# Nanobody mutants against 2-hydroxychromene-2-carboxylate isomerase

The target was 2-hydroxychromene-2-carboxylate isomerase from Hyphomonadaceae.

Target sequence: MAGQVEFYFDYVSPMSYFGFHRVLDLQARTGCEVIWRPMFLGAVMKATGNRPPGVVEAKRNYFFVDTVRHAKRFDLPFTFNPHFPFDSRKALNITASLLEDDALIPFMKGMFHHSWGEPKNLADEAVLRDVLTGDGFCTDQFMARADATENAEIISEFTKMGLEHGIFGAPSFVVGNEMYFGQDRIDFVEDALTEKSWIR

Starting nanobody, numbered sequentially along the chain: EVQLVESGGGVVQPGRSLRLSCAASGFILKYYRMHWVRQAPGKGLEWIGWILIGRLTKYNPSLKSLVTISRDDSTNTLYLQMNSLRAEDTAIYYCARRKGGPIENPTLYWGKGTLVTVSS

Modelled complex:
């Protein structure tokens, strides 16, 4: 058994989009179990004082170049979302309702695609409804999940768990009690799944 | 392989408390939503509640004041605490985890159950 990795992510993060595809590749290659942890990045950044790279002009310019490089490297469609930073909470709440459902992976693929592949304003309820219909989901049922307090509570608890593991941004990976920040740390995550620790 | 084994059932007097256990193997319990369900003689399944990540719980409103779900991550064990037991609480008690499937037709992992008989 290749072990378990917790994947903390938010759809508003373009690096989470890349991390999502990379962790699925890791699962396919290694047989590891991915434990999905949708969480609210805004709350993580507020709690830690972390700032998005966009507040520093040089970092913003590099970030845009860097995301294009990752998209090309991974052969993924990518267009910077003009509604960034959009409110992803409805999509996160639906994700929380699907954690044990076969629809989880297709749903997350759709939400990431409509965030960064063919960008939409997923904060707009009418837009989200159109996306759900177009992706073949039961729109009224999924919108009810988006509005359910129970699912928002799950997102809040996963956000708190991420903070307890020391996360400060997205995506983050946790293997055992060791946290790895960023999709570009996947090689360290893979090593940790083979019981290798880079700190201990 | 996923296995769930319930224990701690037996005959108990009305008004007493009882704690049931569910030993999980083949997966790490803390990563999954876990359920307790019961079936009284001749009745259908009745959902008791679920626990997620050890501190987020939801209960059947009719049982909320009588039950508490908890877990011990070090032993990979789920618990159901039941208080003020009555004859109507006589049932086989099961722990369960969703295996997969669509929301409206889920597949579950089940234990064999543990019988609780509340008898004066």
């Amino acid at each position: 058994m290749a072990g378990q990795v917790e994947f903390y992510f938010d759809y508003v993060s373009p690096m989470s989009y890349f991390g999502f595809h990379r962790v699925l590749d890791l699962q396919a290659r290694t047989g590891c179990e991915v434990i999905w942890r949708p969480m609210f990045l805004g709350a993580v950044m507020k709690a830690t004082g972390n700032r998005p790279p966009g507040v520093v002009e040089a970092k913003r310019n590099y970030f845009f170049v860097d995301t294009v490089r990752h998209a090309k490297r991974f052969d993924l469609p990518f267009t910077f979302n003009p509604h960034f930073p959009f409110d992803s909470r409805k999509a996160l709440n639906i994700t929380a309702s699907l954690l044990e459902d076969d629809a989880l992976i297709p749903f997350m693929k759709g939400m990431f695609h409509h965030s960064w592949g063919e960008p939409k304003n997923l904060a707009d309820e009418a837009v989200l409804r159109d996306v759900l219909t177009g992706d073949g989901f039961c729109t009224d049922q999924f919108m009810a999940r988006a509005d359910a307090t129970e699912n928002a509570e799950i997102i809040s608890e996963f956000t708190k768990m991420g903070l307890e593991h020391g996360i400060f941004g997205a995506p983050s990976f946790v293997v055992g009690n060791e946290m790895y920040f960023g999709q570009d740390r996947i090689d360290f995550v893979e090593d940790a799944l083979t019981e290798k620790s880079w700190i201990r | 392989e996923v296995q769930l084994v319930e224990s701690g059932g037996g005959v108990v007097q009305p008004g007493r408390s009882l704690r049931l256990s569910c030993a999980a193997s083949g997966f790490i319990l803390k990563y999954y939503r876990m359920h307790w369900v019961r079936q009284a003689p001749g009745k259908g399944l009745e959902w008791i509640g679920w626990i997620l990540i050890g501190r987020l719980t939801k209960y059947n409103p009719s049982l909320k004041s009588l039950v508490t779900i908890s877990r011990d991550d070090s032993t990979n064990t789920l618990y159901l605490q039941m208080n003020s037991l009555r004859a109507e609480d006589t049932a086989i008690y099961y722990c369960a985890r969703r295996k997969g499937g669509p929301i409206e037709n889920p597949t579950l992992y089940w234990g064999k159950g543990t019988l609780v008989t509340v008898s004066s």

All structures and effects on binding were computed predictions, and none was measured.

## I to K at position 28, L to Y at position 56

The first mutant combined lysine in CDR1 with tyrosine in CDR2, and predicted binding was greatly reduced. Binder I28 had only grazed target Q4, whereas L56 had rested against the target helix bearing E153, I154 and E157. The mutant could not be placed reliably. A tyrosine ring may have been too bulky there, but the effects of the two edits could not be separated.

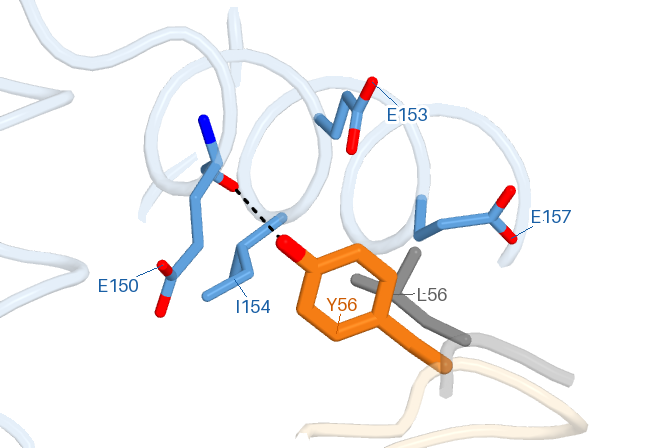
L to Y at position 56, with the old side chain gray, the new one orange, and target E150, E153, I154 and E157 blue. Throughout, dashed lines are the polar contacts of just the one model drawn; the text counts only contacts that most of the models share.

## Y to N at position 32, I to V at position 103

Shortening these CDR1 and CDR3 side chains sharply reduced predicted binding. In the starting design, still the incumbent, Y32 hydrogen-bonded to target E33, while I103 lay against target D101 and bonded to it through the backbone. Either smaller residue might have lost useful contact, but there was no dependable pose to check.

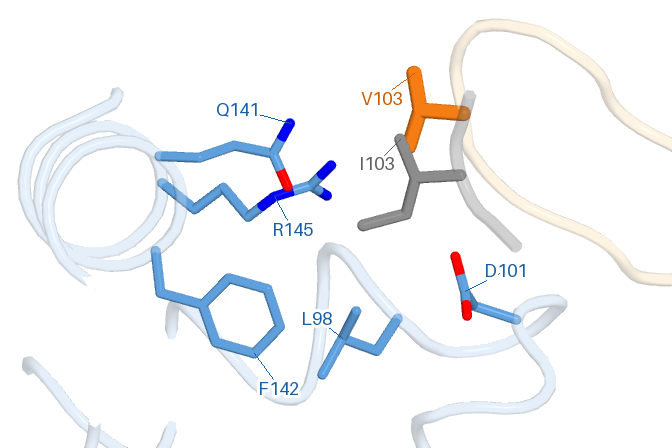
I to V at position 103, overlaid on the incumbent's pose near target L98, D101, Q141 and R145.

## R to V at position 33

Predicted binding was greatly reduced by valine at this CDR1 position. Binder R33 had formed salt bridges with target E100, in a loop, and E150, in a helix. Valine has neither the reach nor the charge for that, which probably explains why no convincing complex emerged.

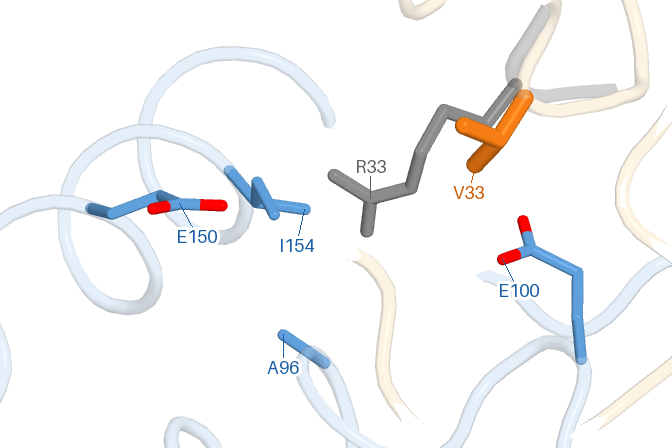
R to V at position 33, overlaid on the incumbent's pose near target A96, E100, E150 and I154.

## Y to K at position 32

Lysine at this CDR1 position improved predicted binding, and the mutant became the incumbent. The tyrosine's hydrogen bond to E33, on a target strand, gave way to a salt bridge with the same residue. A flexible, positively charged side chain was evidently a better partner for that carboxylate than a neutral hydroxyl.

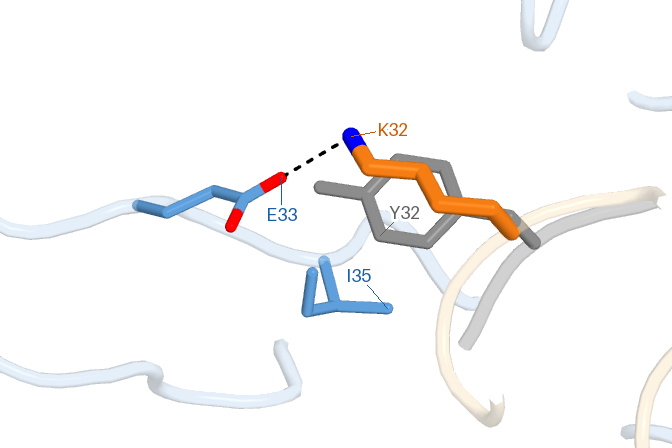
Y to K at position 32, beside target E33 and I35.

## R to M at position 33

With methionine here, predicted binding was strongly reduced relative to the new incumbent. M33 only brushed target E100, and both of the arginine's salt bridges were gone. Binder W50 also lost contact with target E150, although R55 gained some against target E157. Since methionine retains much of arginine's length, its failure alongside valine's suggested that charge mattered.

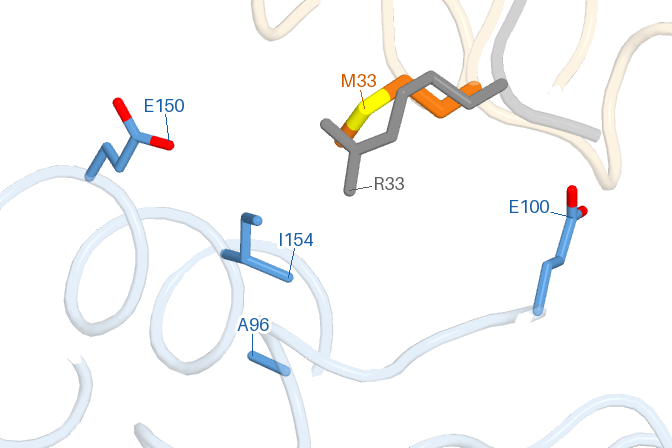
R to M at position 33, with target A96, E100, E150 and I154.

## I to L at position 28, P to S at position 102

Together these edits improved predicted binding, and both were carried forward. Before and after, binder position 28 merely grazed target Q4, and position 102 target D101. The differences lay nearby in CDR3, where binder G101 gained backbone hydrogen bonds to target D102 and I103 lost contact with target L98. Removing proline may have let the loop settle differently, though neither edit was tested alone.

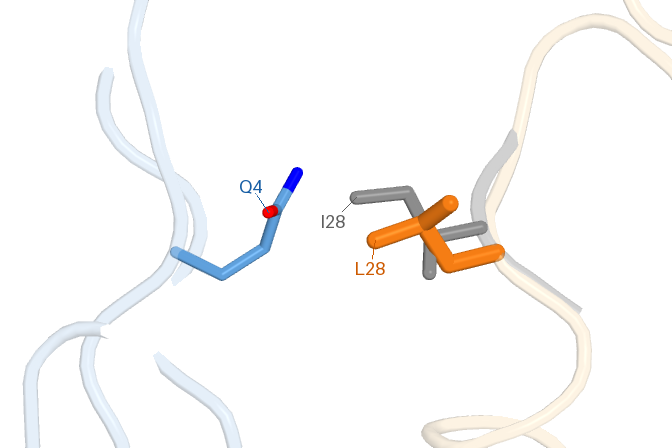
I to L at position 28, next to target Q4.

## L to V at position 56

Trimming this CDR2 leucine to valine greatly reduced predicted binding. L56 had reached both I154 and E157 on the target helix, but V56 kept only E157. Target E150 also lost its salbridge partner, binder R33, and its contact with binder W50. Leucine's extra length probably helped seat this whole part of the nanobody.

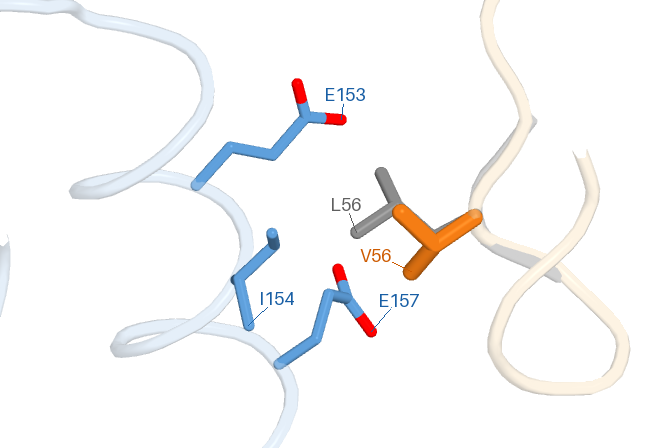
L to V at position 56, facing target E153, I154 and E157.

## L to R at position 56, E to R at position 104

The double arginine mutant showed much reduced predicted binding and had no trustworthy pose. In the incumbent, L56 lay against target I154 and E157, while E104 in CDR3 hydrogen-bonded to target Q141 and formed a salt bridge with target R145. Arginine could have spoiled the hydrophobic contact at the first site, repelled R145 at the second, or both.

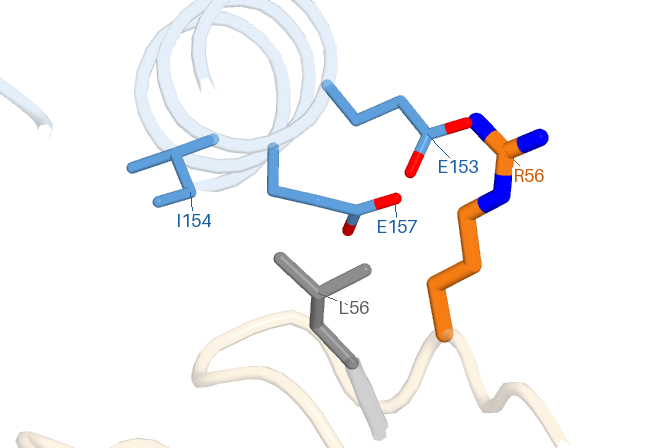
L to R at position 56, alongside target E153, I154 and E157.

## G to H at position 101, I to W at position 103

Two larger residues in CDR3 reduced predicted binding. Binder G101 had made backbone hydrogen bonds to target D102, whereas H101 only skimmed target E100 and D102. Binder I103 had bonded to target D101 and leaned on R145, whereas W103 hardly met D101. Binder R98 also lost its hydrogen bond to the target backbone. The rings may have prevented a close approach, though their separate shares were unknown.

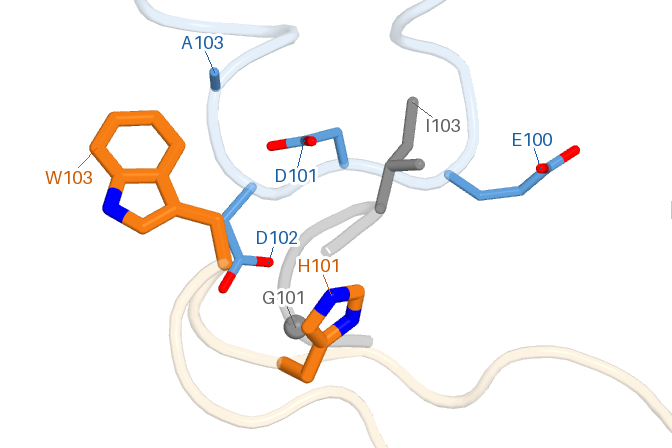
G to H at position 101 and I to W at position 103, with the incumbent overlaid on the new pose near target E100, D101 and D102.

## K to R at position 58

This conservative CDR2 edit left predicted binding essentially unchanged, and the incumbent stayed. R58 kept the lysine's contact with target E150 and added a salt bridge to target E153. The extra ion pair brought no evident gain, perhaps because such pairs compete with water at a protein surface.

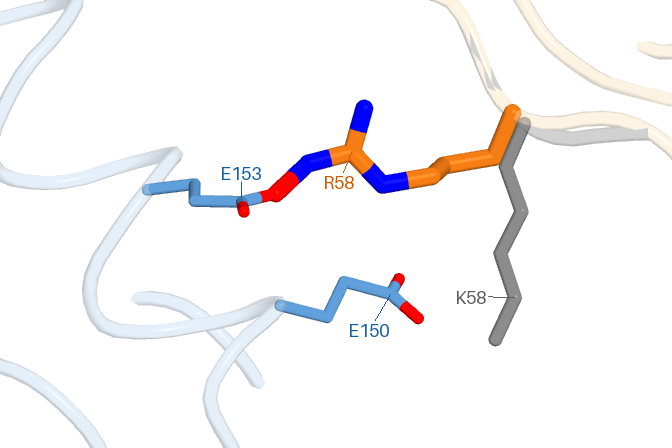
K to R at position 58, near target E150 and E153.

## S to D at position 102

Predicted binding was about the same with aspartate at this CDR3 position, so serine was retained. Both residues made only glancing contact with target D101. The side chain was probably too loosely engaged for the added negative charge to matter.

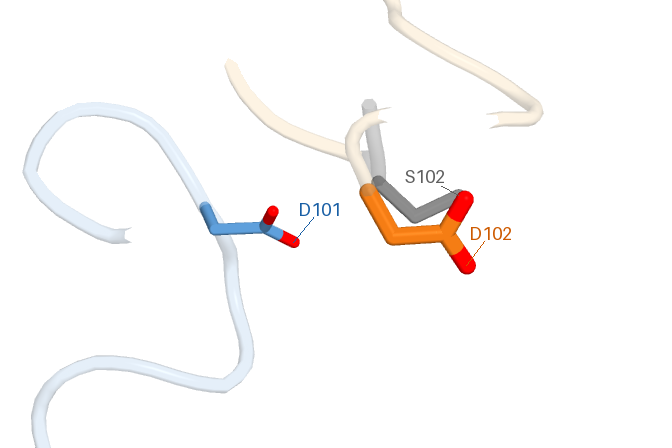
S to D at binder position 102, beside target D101.

## R to E at position 98

Reversing this CDR3 charge severely reduced predicted binding. Binder R98 had lain against target E100 and hydrogen-bonded to its backbone. The mutant gave no reliable complex, but repulsion was a plausible cause, since glutamate would have faced the target's acidic run of E100, D101 and D102.

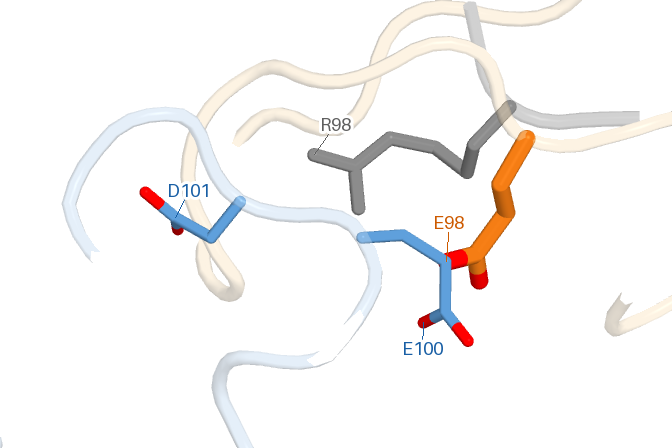
R to E at position 98, overlaid on the incumbent's pose by target E100 and D101.

## G to K at position 100

Lysine in place of this CDR3 glycine made no appreciable difference to predicted binding and was not kept. The glycine had lightly touched target E100 and D102; lysine also brushed D101 but formed no salt bridge. Binder G101 gained a backbone hydrogen bond to target E100 and lost one to target D102, while binder R98 lost its bond to E100. These shifts may have roughly cancelled.

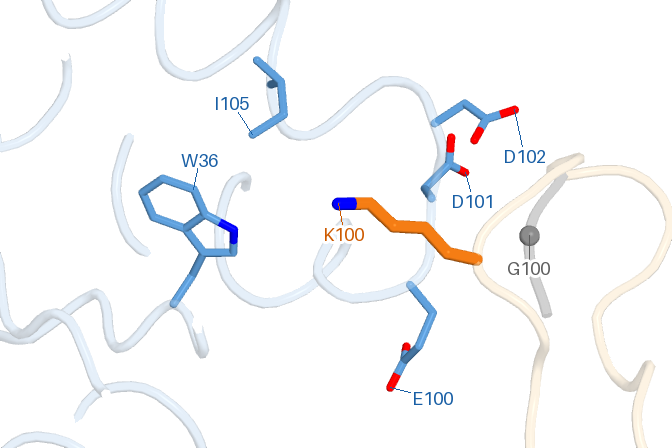
G to K at binder position 100, near target E100, D101 and D102.

## R to H at position 98

Histidine here improved predicted binding, making this mutant the incumbent. Like arginine, H98 sat against target E100 and hydrogen-bonded to its backbone, so the contacts did not explain the gain. Histidine is mostly neutral, which suggested that the position needed no full positive charge, even though it had rejected glutamate.

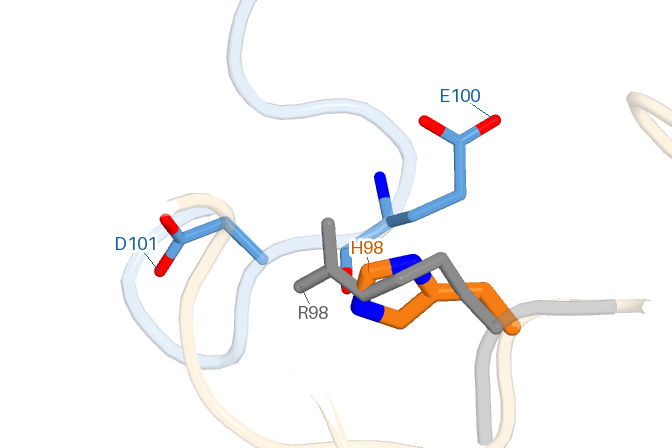
R to H at position 98, with target E100 and D101.

## Y to A at position 31, G to S at position 101

Predicted binding was heavily reduced by this CDR1 and CDR3 pair, and the mutant's placement was uncertain. Binder Y31 had covered Q4, E6 and I35 on the target strands, and G101 had supplied backbone hydrogen bonds to target D102. Losing the aromatic surface or the glycine's conformational freedom could each have been responsible.

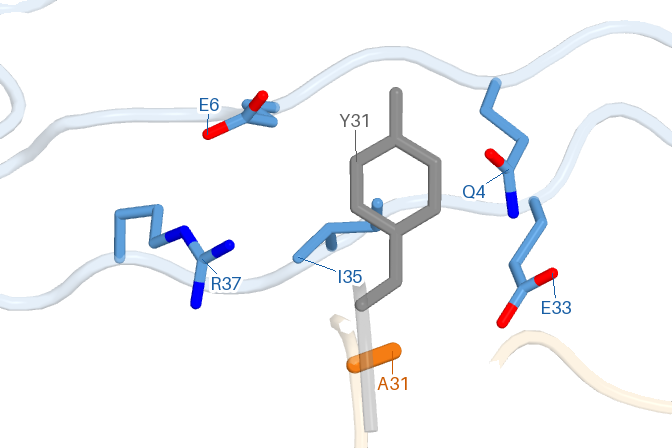
Y to A at position 31, facing target Q4, E6, E33, I35 and R37.

## The combined edits at positions 28, 32, 98 and 102

The best design carried I to L at position 28, Y to K at position 32, R to H at position 98 and P to S at position 102. Its predicted binding was greatly improved over the start, and its interface was modelled with confidence.

Final sequence: EVQLVESGGGVVQPGRSLRLSCAASGFLLKYKRMHWVRQAPGKGLEWIGWILIGRLTKYNPSLKSLVTISRDDSTNTLYLQMNSLRAEDTAIYYCARHKGGSIENPTLYWGKGTLVTVSS

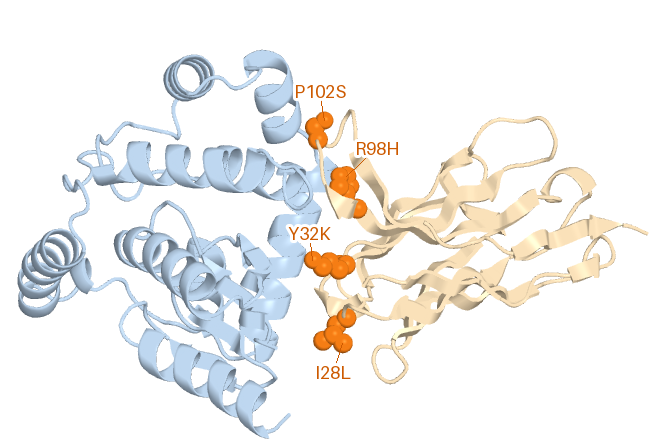
The whole final complex, with the target pale blue, the binder pale orange and the side chains that differ from the start as orange spheres.

## What the target wanted

The predictions favored well-placed positive charges against a largely acidic surface. In the final model, binder K32 paired with target E33, R33 with E100, K58 with E150, and R55 with E157 and E164. Single edits supported the need for charge at positions 32 and 33, and either lysine or arginine served at 58.

Hydrophobic contact came from binder L52, I53 and L56 around target I154, F158 and M161, with binder W50 against target E150 and Y31 on the strands. Leucine was the best residue tried at 56. Positions 50, 52, 53 and 55 were never varied, so their roles rested on modelled contacts alone.

In CDR3, the predictions favored hydrogen bonding to the target's acidic loop, through H98 and the backbones of G101 and I103, with binder E104 meeting target Q141 and R145. Serine and aspartate did about equally well at binder position 102.

The clearest things to avoid were a nonpolar residue at binder position 33, a shorter side chain at 56 and an acid at 98. Paired edits also cautioned, less conclusively, against removing the ring at 31, enlarging 56, 101 or 103, and reversing the charge at 104.